User: Which surface does this antibody Fv cover on its target, a DUF1488 family protein from Burkholderiales?

Target: MKIEFIGPAQKAEDEGILYLAHVDGKEVMCHFTYEAIEDIEEDSLQDDPMAQFEAHKFKLLSIAERKLLKGLGASGLVSIYTSDIHI

Starting Fv: VH: DVQLQESGPSLVKPSQTLSLTCSVTGDSITREPWSWIRKFPGNRLEYMGFVSRSGSADYNPSLKSRISITRDTSKNQYYLDLNSVTTEDTATYYCANRAPDYWGQGTLVTVSA VL: DIVLTQSPATLSVTPGNSVSLSCRASQSIILILHWYQQKSHESPRLLIKYARVLNSGIPSRFSGSGSGTDFTLSINSVETEDFGMYFCQQFFNNSRTFGGGTKLEIK

Here is the predicted structure of the unmutated complex.
């Protein structure tokens, strides 16, 4: 399975972050919920979810990659929730 | 379950301000952004704007000189004010979440002299 | 601003037949497009998220495809409950617009 993170980051409808990926050449949208971005760091400054995403991008994309490797993006969307942050 | 209900006048005179209330039940309005959307005669939909989680608003540029979207978290309500209306503002007005995947029933507002 | 052009404006179909509805964007919106249904006297209902993802509770006869500028909503074996208006909506890069809609009606 070949996973490529394309981006760029865009603000989602819930004020979380959308990030485009390709999985075996097919487009998959990664959606990081507002709450997941808030919980990535103990002293979160959620006033700017985009800045928070960029500051923790490697960790957040690694979490998304783990879910994509499990096939959880097969529908064309993989969502990263608060429950995914602390695993 | 989340429920949304629009309320306000069904008739407004030209040049007046159209004011609507959306009452939200089943969740706090601070947990996500909330939108106003309208449907004109002839079935055209227009996204009007939303109020964010922080309480700030974002507006359709075509409306930004006349629109205000605000909220009252203690009442779990958010509001639309549309100034200087004309007959072209006659539409069914919907409140909805930002997605949107929860919609109110809609309220018809007619602008007529 | 990003214009969504839906075609045809009206589509007449006999129940049991399959149809496809088109939405074309004036620039690439990647996958950032939703499809809605609005039946007579009802509020709009979200059918498809991000061009391809069936929303919870939506029958599997609905499907979405496309990316970039050309998008399709397909209904396999149309049922009488499916008649009404269909809208695409995009929210790419803080832009938010609806298509002009397609009316699906009984032939």
């Amino acid at each position: 399975m070949k996973i490529e993170f394309i981006g760029p980051a865009q603000k989602a409808e819930d004020e979380g972050i959308l990030y485009l990926a390709h999985v075996d050449g097919k487009e998959v949208m990664c959606h990081f919920t507002y709450e997941a971005i808030e919980d990535i760091e103990e002293d979160s400054l959620q006033d700017d979810p985009m800045a928070q995403f960029e500051a923790h991008k490697f960790k957040l994309l690694s979490i998304a990659e783990r879910k994509l490797l499990k096939g959880l993006g097969a529908s064309g969307l993989v969502s990263i929730y608060t429950s995914d942050i602390h695993i | 379950d989340v429920q949304l209900q629009e309320s306000g006048p069904s008739l407004v005179k030209p040049s007046q301000t159209l004011s609507l209330t959306c009452s939200v039940t089943g969740d706090s309005i601070t947990r996500e952004p909330w939108s106003w959307i309208r449907k004109f005669p002839g079935n055209r939909l227009e996204y009007m704007g939303f109020v964010s989680r922080s309480g700030s608003a974002d507006y359709n540029p075509s409306l930004k000189s006349r629109i205000s979207i605000t909220r009252d978290t203690s009442k779990n309500q958010y509001y639309l004010d549309l100034n200087s209306v004309t007959t072209e503002d006659t539409a069914t007005y919907y409140c909805a979440n930002r997605a949107p995947d929860y919609w109110g029933q809609g309220t018809l507002v007619t602008v007529s002299a | 601003d990003i214009v969504l052009t839906q075609s045809p404006a009206t589509l007449s179909v006999t129940p049991g037949n399959s149809v496809s509805l088109s939405c074309r964007a004036s620039q690439s919106i990647i996958l950032i497009l939703h499809w809605y249904q609005q039946k007579s006297h009802e509020s709009p209902r979200l059918l498809i998220k991000y061009a391809r993802v069936l929303n919870s509770g939506i029958p599997s006869r609905f499907s979405g495809s496309g990316s970039g500028t050309d998008f399709t909503l397909s209904i396999n074996s149309v049922e009488t409950e499916d008649f009404g208006m269909y809208f695409c909506q995009q929210f790419f890069n803080n832009s938010r617009t609806f298509g002009g809609g397609t009316k699906l009606e009984i032939k």

Reply: It covers an acidic stretch around Glu13, Asp14 and Glu15, a strand surface bearing Leu18, Leu20, Glu27 and Met29, nearby Leu77, and helical Tyr34 and Glu35. Numbering is sequential along each chain. All structures and binding effects here are computed predictions, not experimental findings.

User: Consider light-chain L31Y/R52N/F91R/N93F. Leu31 rests on the target's Glu27 and Met29, Arg52 pairs with Glu27, Phe91 lies against Glu13, and Asn93's backbone bonds to Gln10. Does this raise, lower or preserve predicted binding?

Reply: It lowers it sharply. No reliable pose emerges, so no single change can be blamed. The starting design remains the template, the best so far, on which each step builds.

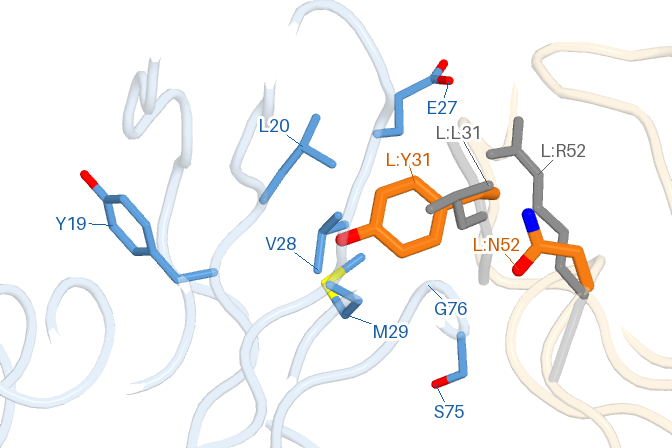
Light-chain L31Y/R52N laid onto the earlier pose near Glu27 and Met29, with old side chains gray, new ones orange and target residues blue. The close-ups each come from a single predicted structure, whose polar contacts are dashed; the discussion ignores those that don't recur across predictions.

User: Heavy-chain Ser52 grazes Glu15. Arg53, also in CDR-H2, forms salt bridges with Glu15 and Glu35, lies against Tyr34 and bonds to Asp14's backbone. Would S52E/R53N make a stronger or weaker predicted binder?

Reply: Much weaker. Asn53 keeps only a backbone hydrogen bond to Glu15, and Glu52 sits near that same acid. Lost contacts and charge repulsion probably both contribute.

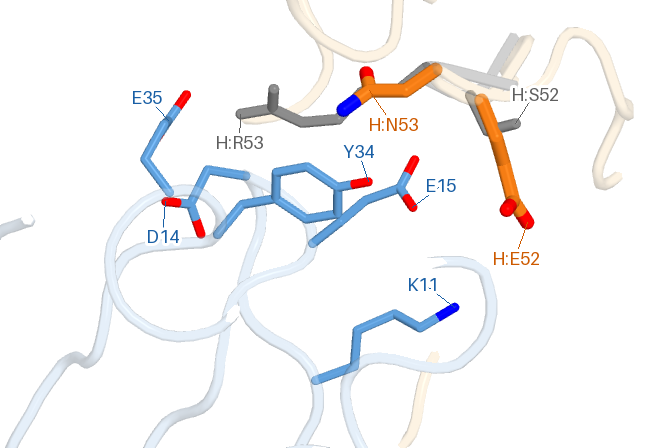
Heavy-chain S52E/R53N beside Asp14, Glu15, Tyr34 and Glu35.

User: Is heavy-chain R53V with light-chain I32F bad news for modelled binding? It replaces that arginine and an isoleucine resting on Leu18 and Met29.

Reply: Yes, very bad. Val53 only brushes Glu15 and Tyr34. Phe32 keeps its partners and adds Gln10, though light-chain Ile30 leaves Leu20. Short, nonpolar valine is the likelier culprit.

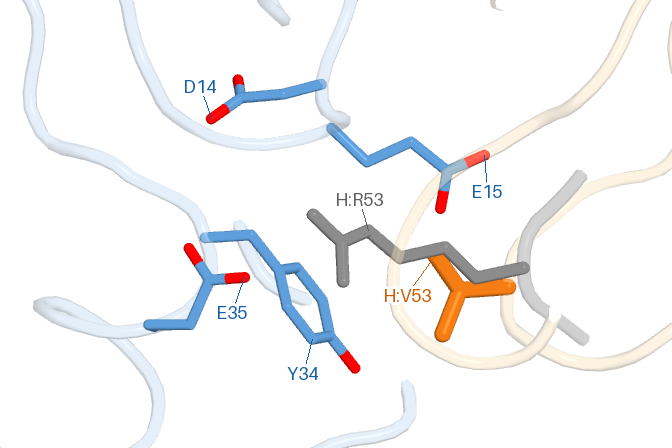
Heavy-chain R53V near Glu15, Tyr34 and Glu35.

User: Heavy-chain Glu32 has no steady contact, and light-chain Arg52 pairs with Glu27. Sort heavy-chain E32G with light-chain R52K by prediction: stronger, weaker or no change.

Reply: Stronger, and this becomes the template. Lys52 bonds to Glu27's backbone and Gly32 skims Glu15, while heavy-chain Arg53 loses its Glu15 salt bridge. The contacts hardly explain the gain, though removing an acid near an acidic surface may help.

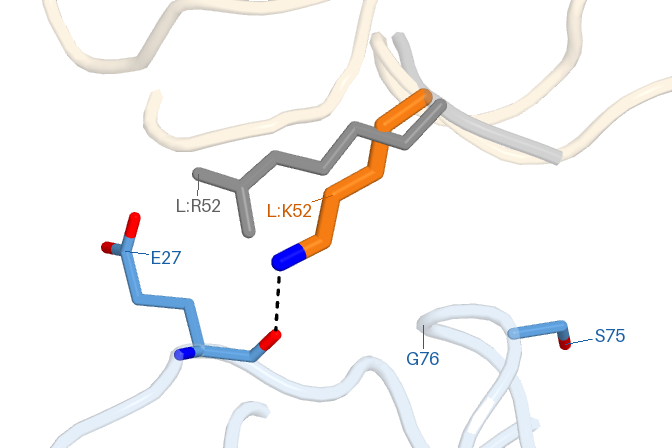
Light-chain R52K near Glu27, Ser75 and Gly76.

User: Heavy-chain Ser56 has no lasting contact, and Arg98 now just grazes Glu13. Is predicted binding worse after S56G/R98L?

Reply: No, about the same, so the template stays. Leu98 settles against Glu13, Gly56 stays clear, and Arg53 packs less against Glu15. The charge at 98 seems dispensable.

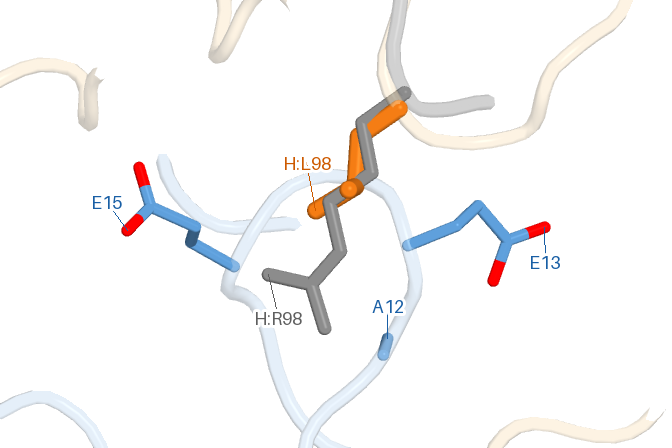
Heavy-chain R98L near Ala12, Glu13 and Glu15.

User: Does heavy-chain P33H/R53Y/R98N with light-chain Y50V bring stronger predicted binding? Pro33 sits on Asp14 and Glu15, Arg53 spans Glu15, Tyr34 and Glu35, Arg98 grazes Glu13, and Tyr50 covers Leu18, Met29 and Leu77.

Reply: No, it weakens greatly, leaving no trustworthy pose. Both the acidic and hydrophobic patches face new partners, and the effects cannot be separated.

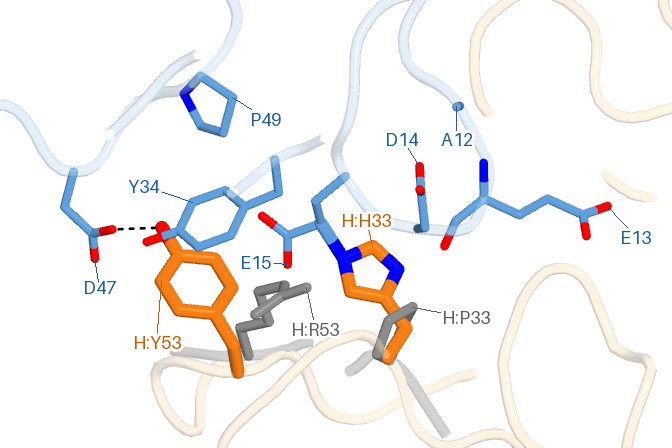
Heavy-chain P33H/R53Y near Asp14, Glu15 and Tyr34.

User: Consider heavy-chain S52T/S54N, at serines that brush Glu15 and Asp47 respectively. Does predicted binding rise, fall or hold?

Reply: It holds, and the template is unchanged. Thr52 leans on Glu15, Asn54 has no steady partner, and Arg53 regains its Glu15 salt bridge. Modest neutral side chains appear tolerated here.

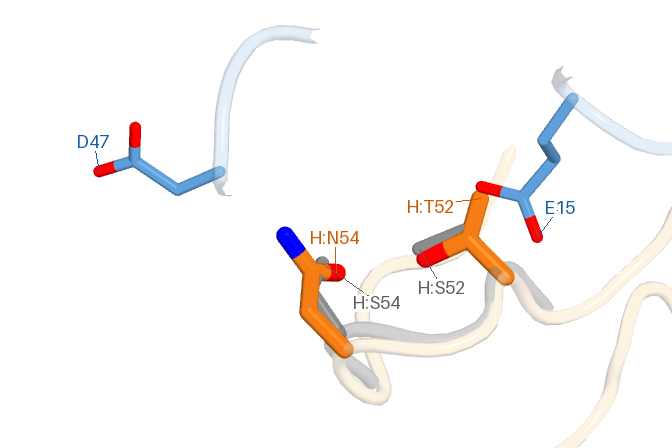
Heavy-chain S52T/S54N near Glu15 and Asp47.

User: Would heavy-chain R53G/P100A be a stronger or weaker modelled binder? Arg53 reaches Glu15, Tyr34 and Glu35, while Pro100 touches nothing consistently.

Reply: Far weaker. Gly53 loses hold of the target, Ala100 merely skims Glu13, and heavy-chain Phe50 meets Glu15. Losing the long side chain at 53 probably explains the drop.

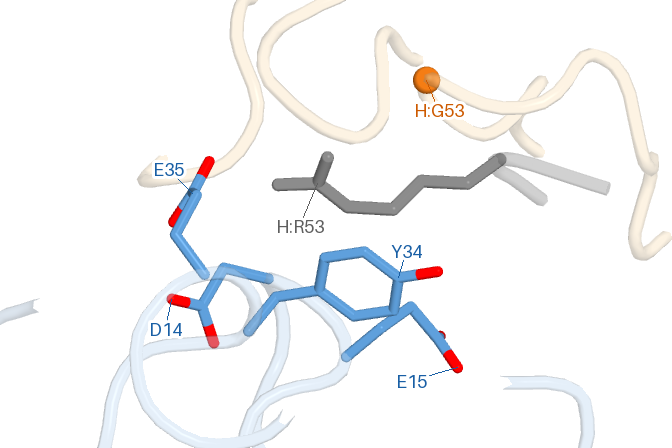
Heavy-chain R53G near Glu15, Tyr34 and Glu35.

User: Is heavy-chain P33L with light-chain Y50W bad news for predicted binding? Pro33 contacts Asp14 and Glu15, and Tyr50 contacts Leu18, Met29 and Leu77.

Reply: Yes, markedly. Leu33 trades Asp14 for Glu13, and Trp50 trades Met29 for the target's His31. Either larger residue may upset a close fit, and losing proline may loosen CDR-H1.

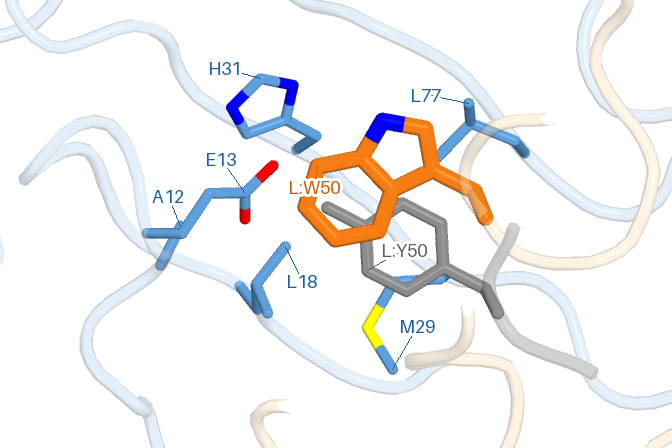
Light-chain Y50W among the target's Leu18, Met29, His31 and Leu77.

User: Sort heavy-chain S52N/A99L with light-chain Y50N/F92L: predicted stronger, weaker or unchanged? Ser52 grazes Glu15, Ala99 meets Glu13, Tyr50 covers the hydrophobic patch, and Phe92 rests on Gln10.

Reply: Weaker. Asn52, Leu99 and Leu92 keep those partners, but Asn50 only grazes Leu77, and light-chain Asn93 loses its bond to Gln10. Removing the ring from Leu18 and Met29 is a plausible cause.

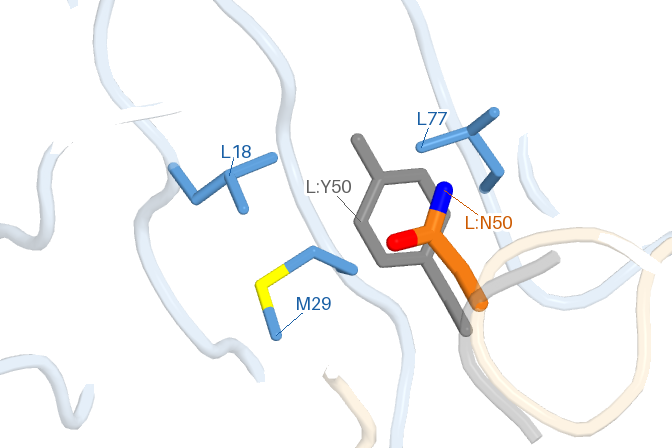
Light-chain Y50N near Leu18, Met29 and Leu77.

User: Is modelled binding worse after heavy-chain R53Y with light-chain L31V? Arg53 has its Glu35 salt bridge and packs against Glu15 and Tyr34; Leu31 lies on Glu27 and Met29.

Reply: No, about the same, and the template stands. Val31 loosens its contacts, but Tyr53 preserves the packing and hydrogen-bonds to Glu35. Position 53 apparently needs reach and a hydrogen-bond donor more than charge. R53Y alone is therefore unlikely to explain the earlier loss of pose.

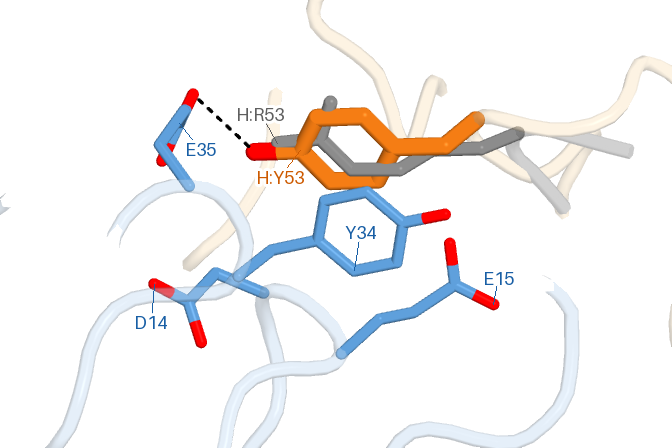
Heavy-chain R53Y beside Glu15, Tyr34 and Glu35.

User: Does heavy-chain S54T with light-chain I32E strengthen predicted binding? Ser54 brushes Asp47, and Ile32 now lies on Gln10 and Leu18.

Reply: No, it weakens severely. Thr54 meets Asp47 and heavy-chain Arg53 pairs with Glu15 again, but Glu32 lands on Leu18 and Met29, and light-chain Asn93 releases Gln10. A carboxylate shielded from water by nonpolar residues is probably costly.

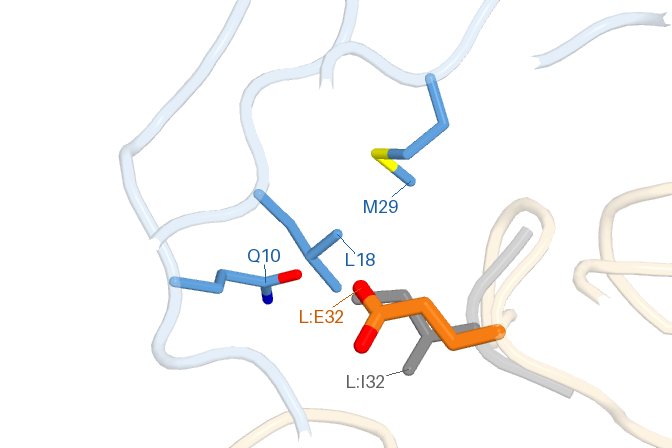
Light-chain I32E near Gln10, Leu18 and Met29.

User: Consider heavy-chain D58E/R98L with light-chain I29V/F91Q. Asp58 and Ile29 lack steady contacts, Arg98 grazes Glu13, and Phe91 rests on Glu13 and Leu18. Is predicted binding raised, lowered or preserved?

Reply: Raised, giving a new template. The longer Glu58 reaches Lys11 for a salt bridge, and Leu98 lies against Glu13. Val29 and Gln91 have no stable partners, while light-chain Leu31 gains Leu20. R98L brought no gain earlier, so the salt bridge is an attractive explanation, though it is not isolated.

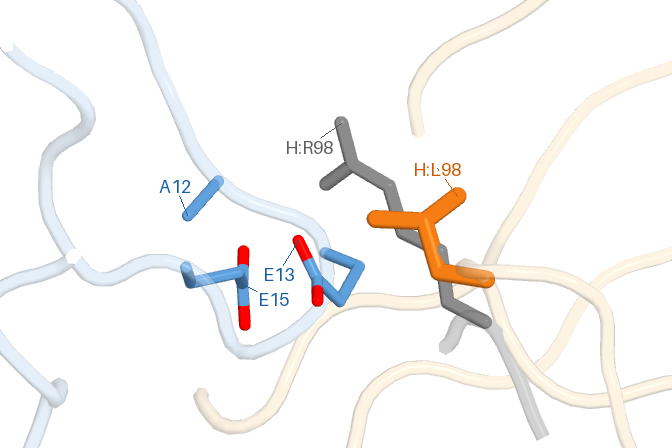
Heavy-chain R98L beside Ala12, Glu13 and Glu15.

User: Would light-chain L31D/K49S/Y50G/N93R give a stronger or weaker predicted binder? Leu31 covers Leu20, Glu27 and Met29, Lys49 brushes Leu77, Tyr50 covers its patch and bonds to Glu13, and Asn93's backbone holds Gln10.

Reply: Much weaker, with no dependable pose. Stripping the tyrosine ring and placing an acid near Glu27 could both contribute.

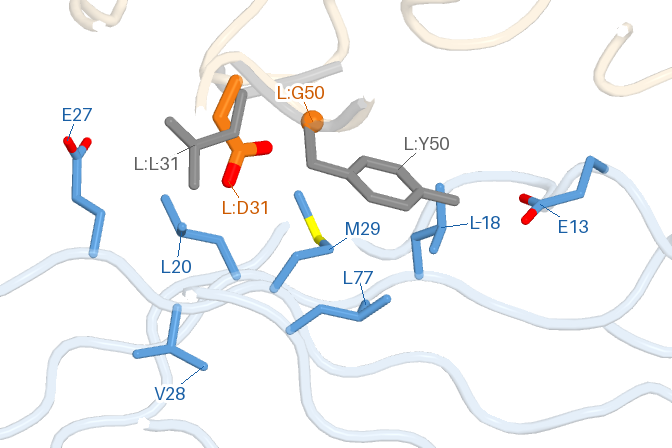
Light-chain L31D/Y50G laid onto the earlier pose near Leu18, Leu20, Glu27 and Met29.

User: Is heavy-chain P100K with light-chain Q91F bad news for predicted binding? Neither Pro100 nor Gln91 contacts the target steadily.

Reply: No, it is good news, and both carry forward. The restored Phe91 covers Glu13 and Leu18, and heavy-chain Arg53 recovers its Asp14 backbone bond and Glu15 salt bridge, although heavy-chain Leu98 and light-chain Tyr50 release Glu13. The ring's packing probably helps. Lys100 has no steady partner but may complement the target's negative charge.

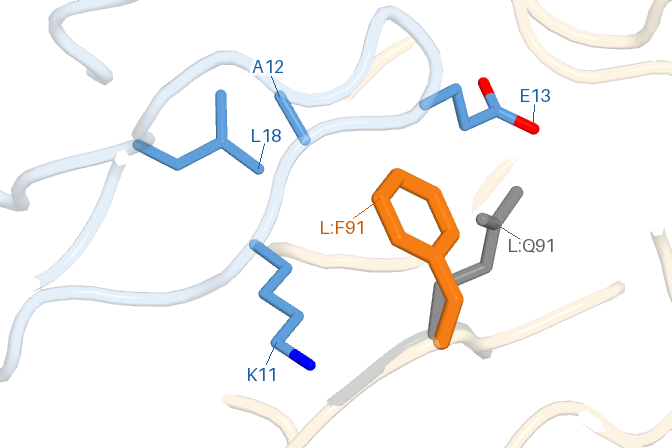
Light-chain Q91F near Glu13 and Leu18.

User: Which design is best overall, and what does this target want?

Reply: That latest template, with heavy-chain E32G/D58E/R98L/P100K and light-chain I29V/R52K. It has a confident modelled interface and is predicted to bind far better than the start.

Final Fv: VH: DVQLQESGPSLVKPSQTLSLTCSVTGDSITRGPWSWIRKFPGNRLEYMGFVSRSGSAEYNPSLKSRISITRDTSKNQYYLDLNSVTTEDTATYYCANLAKDYWGQGTLVTVSA VL: DIVLTQSPATLSVTPGNSVSLSCRASQSVILILHWYQQKSHESPRLLIKYAKVLNSGIPSRFSGSGSGTDFTLSINSVETEDFGMYFCQQFFNNSRTFGGGTKLEIK

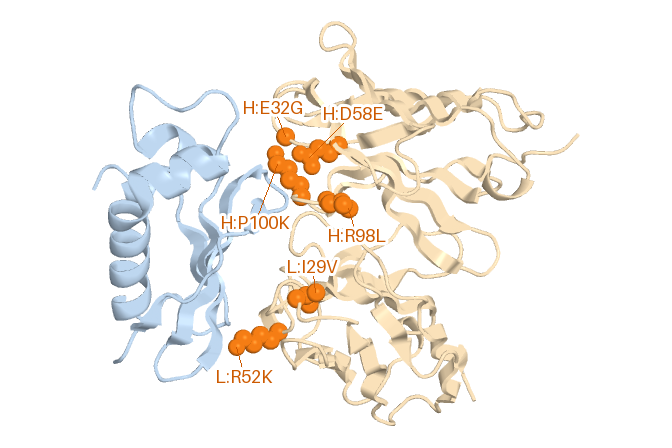
The final complex, with the target pale blue, the binder pale orange and side chains differing from the start as orange spheres.

At heavy-chain 53, the predictions favor a long hydrogen-bond donor, arginine or tyrosine, spanning Glu15, Tyr34 and Glu35. They also favor keeping heavy-chain Pro33 against Asp14 and Glu15, with Glu58 reaching Lys11.

On the hydrophobic patch, they favor light-chain Tyr50 and aliphatic residues at 31 and 32, with Phe91 over Glu13 and Leu18. Light-chain Lys52 and Ser67 bond to Glu27, while His34 and Arg96 engage Glu13.

They disfavor short residues at heavy-chain 53, acids facing Glu15 or the hydrophobic patch, and either shrinking or enlarging light-chain Tyr50. Because every step combines changes, these preferences remain inferences.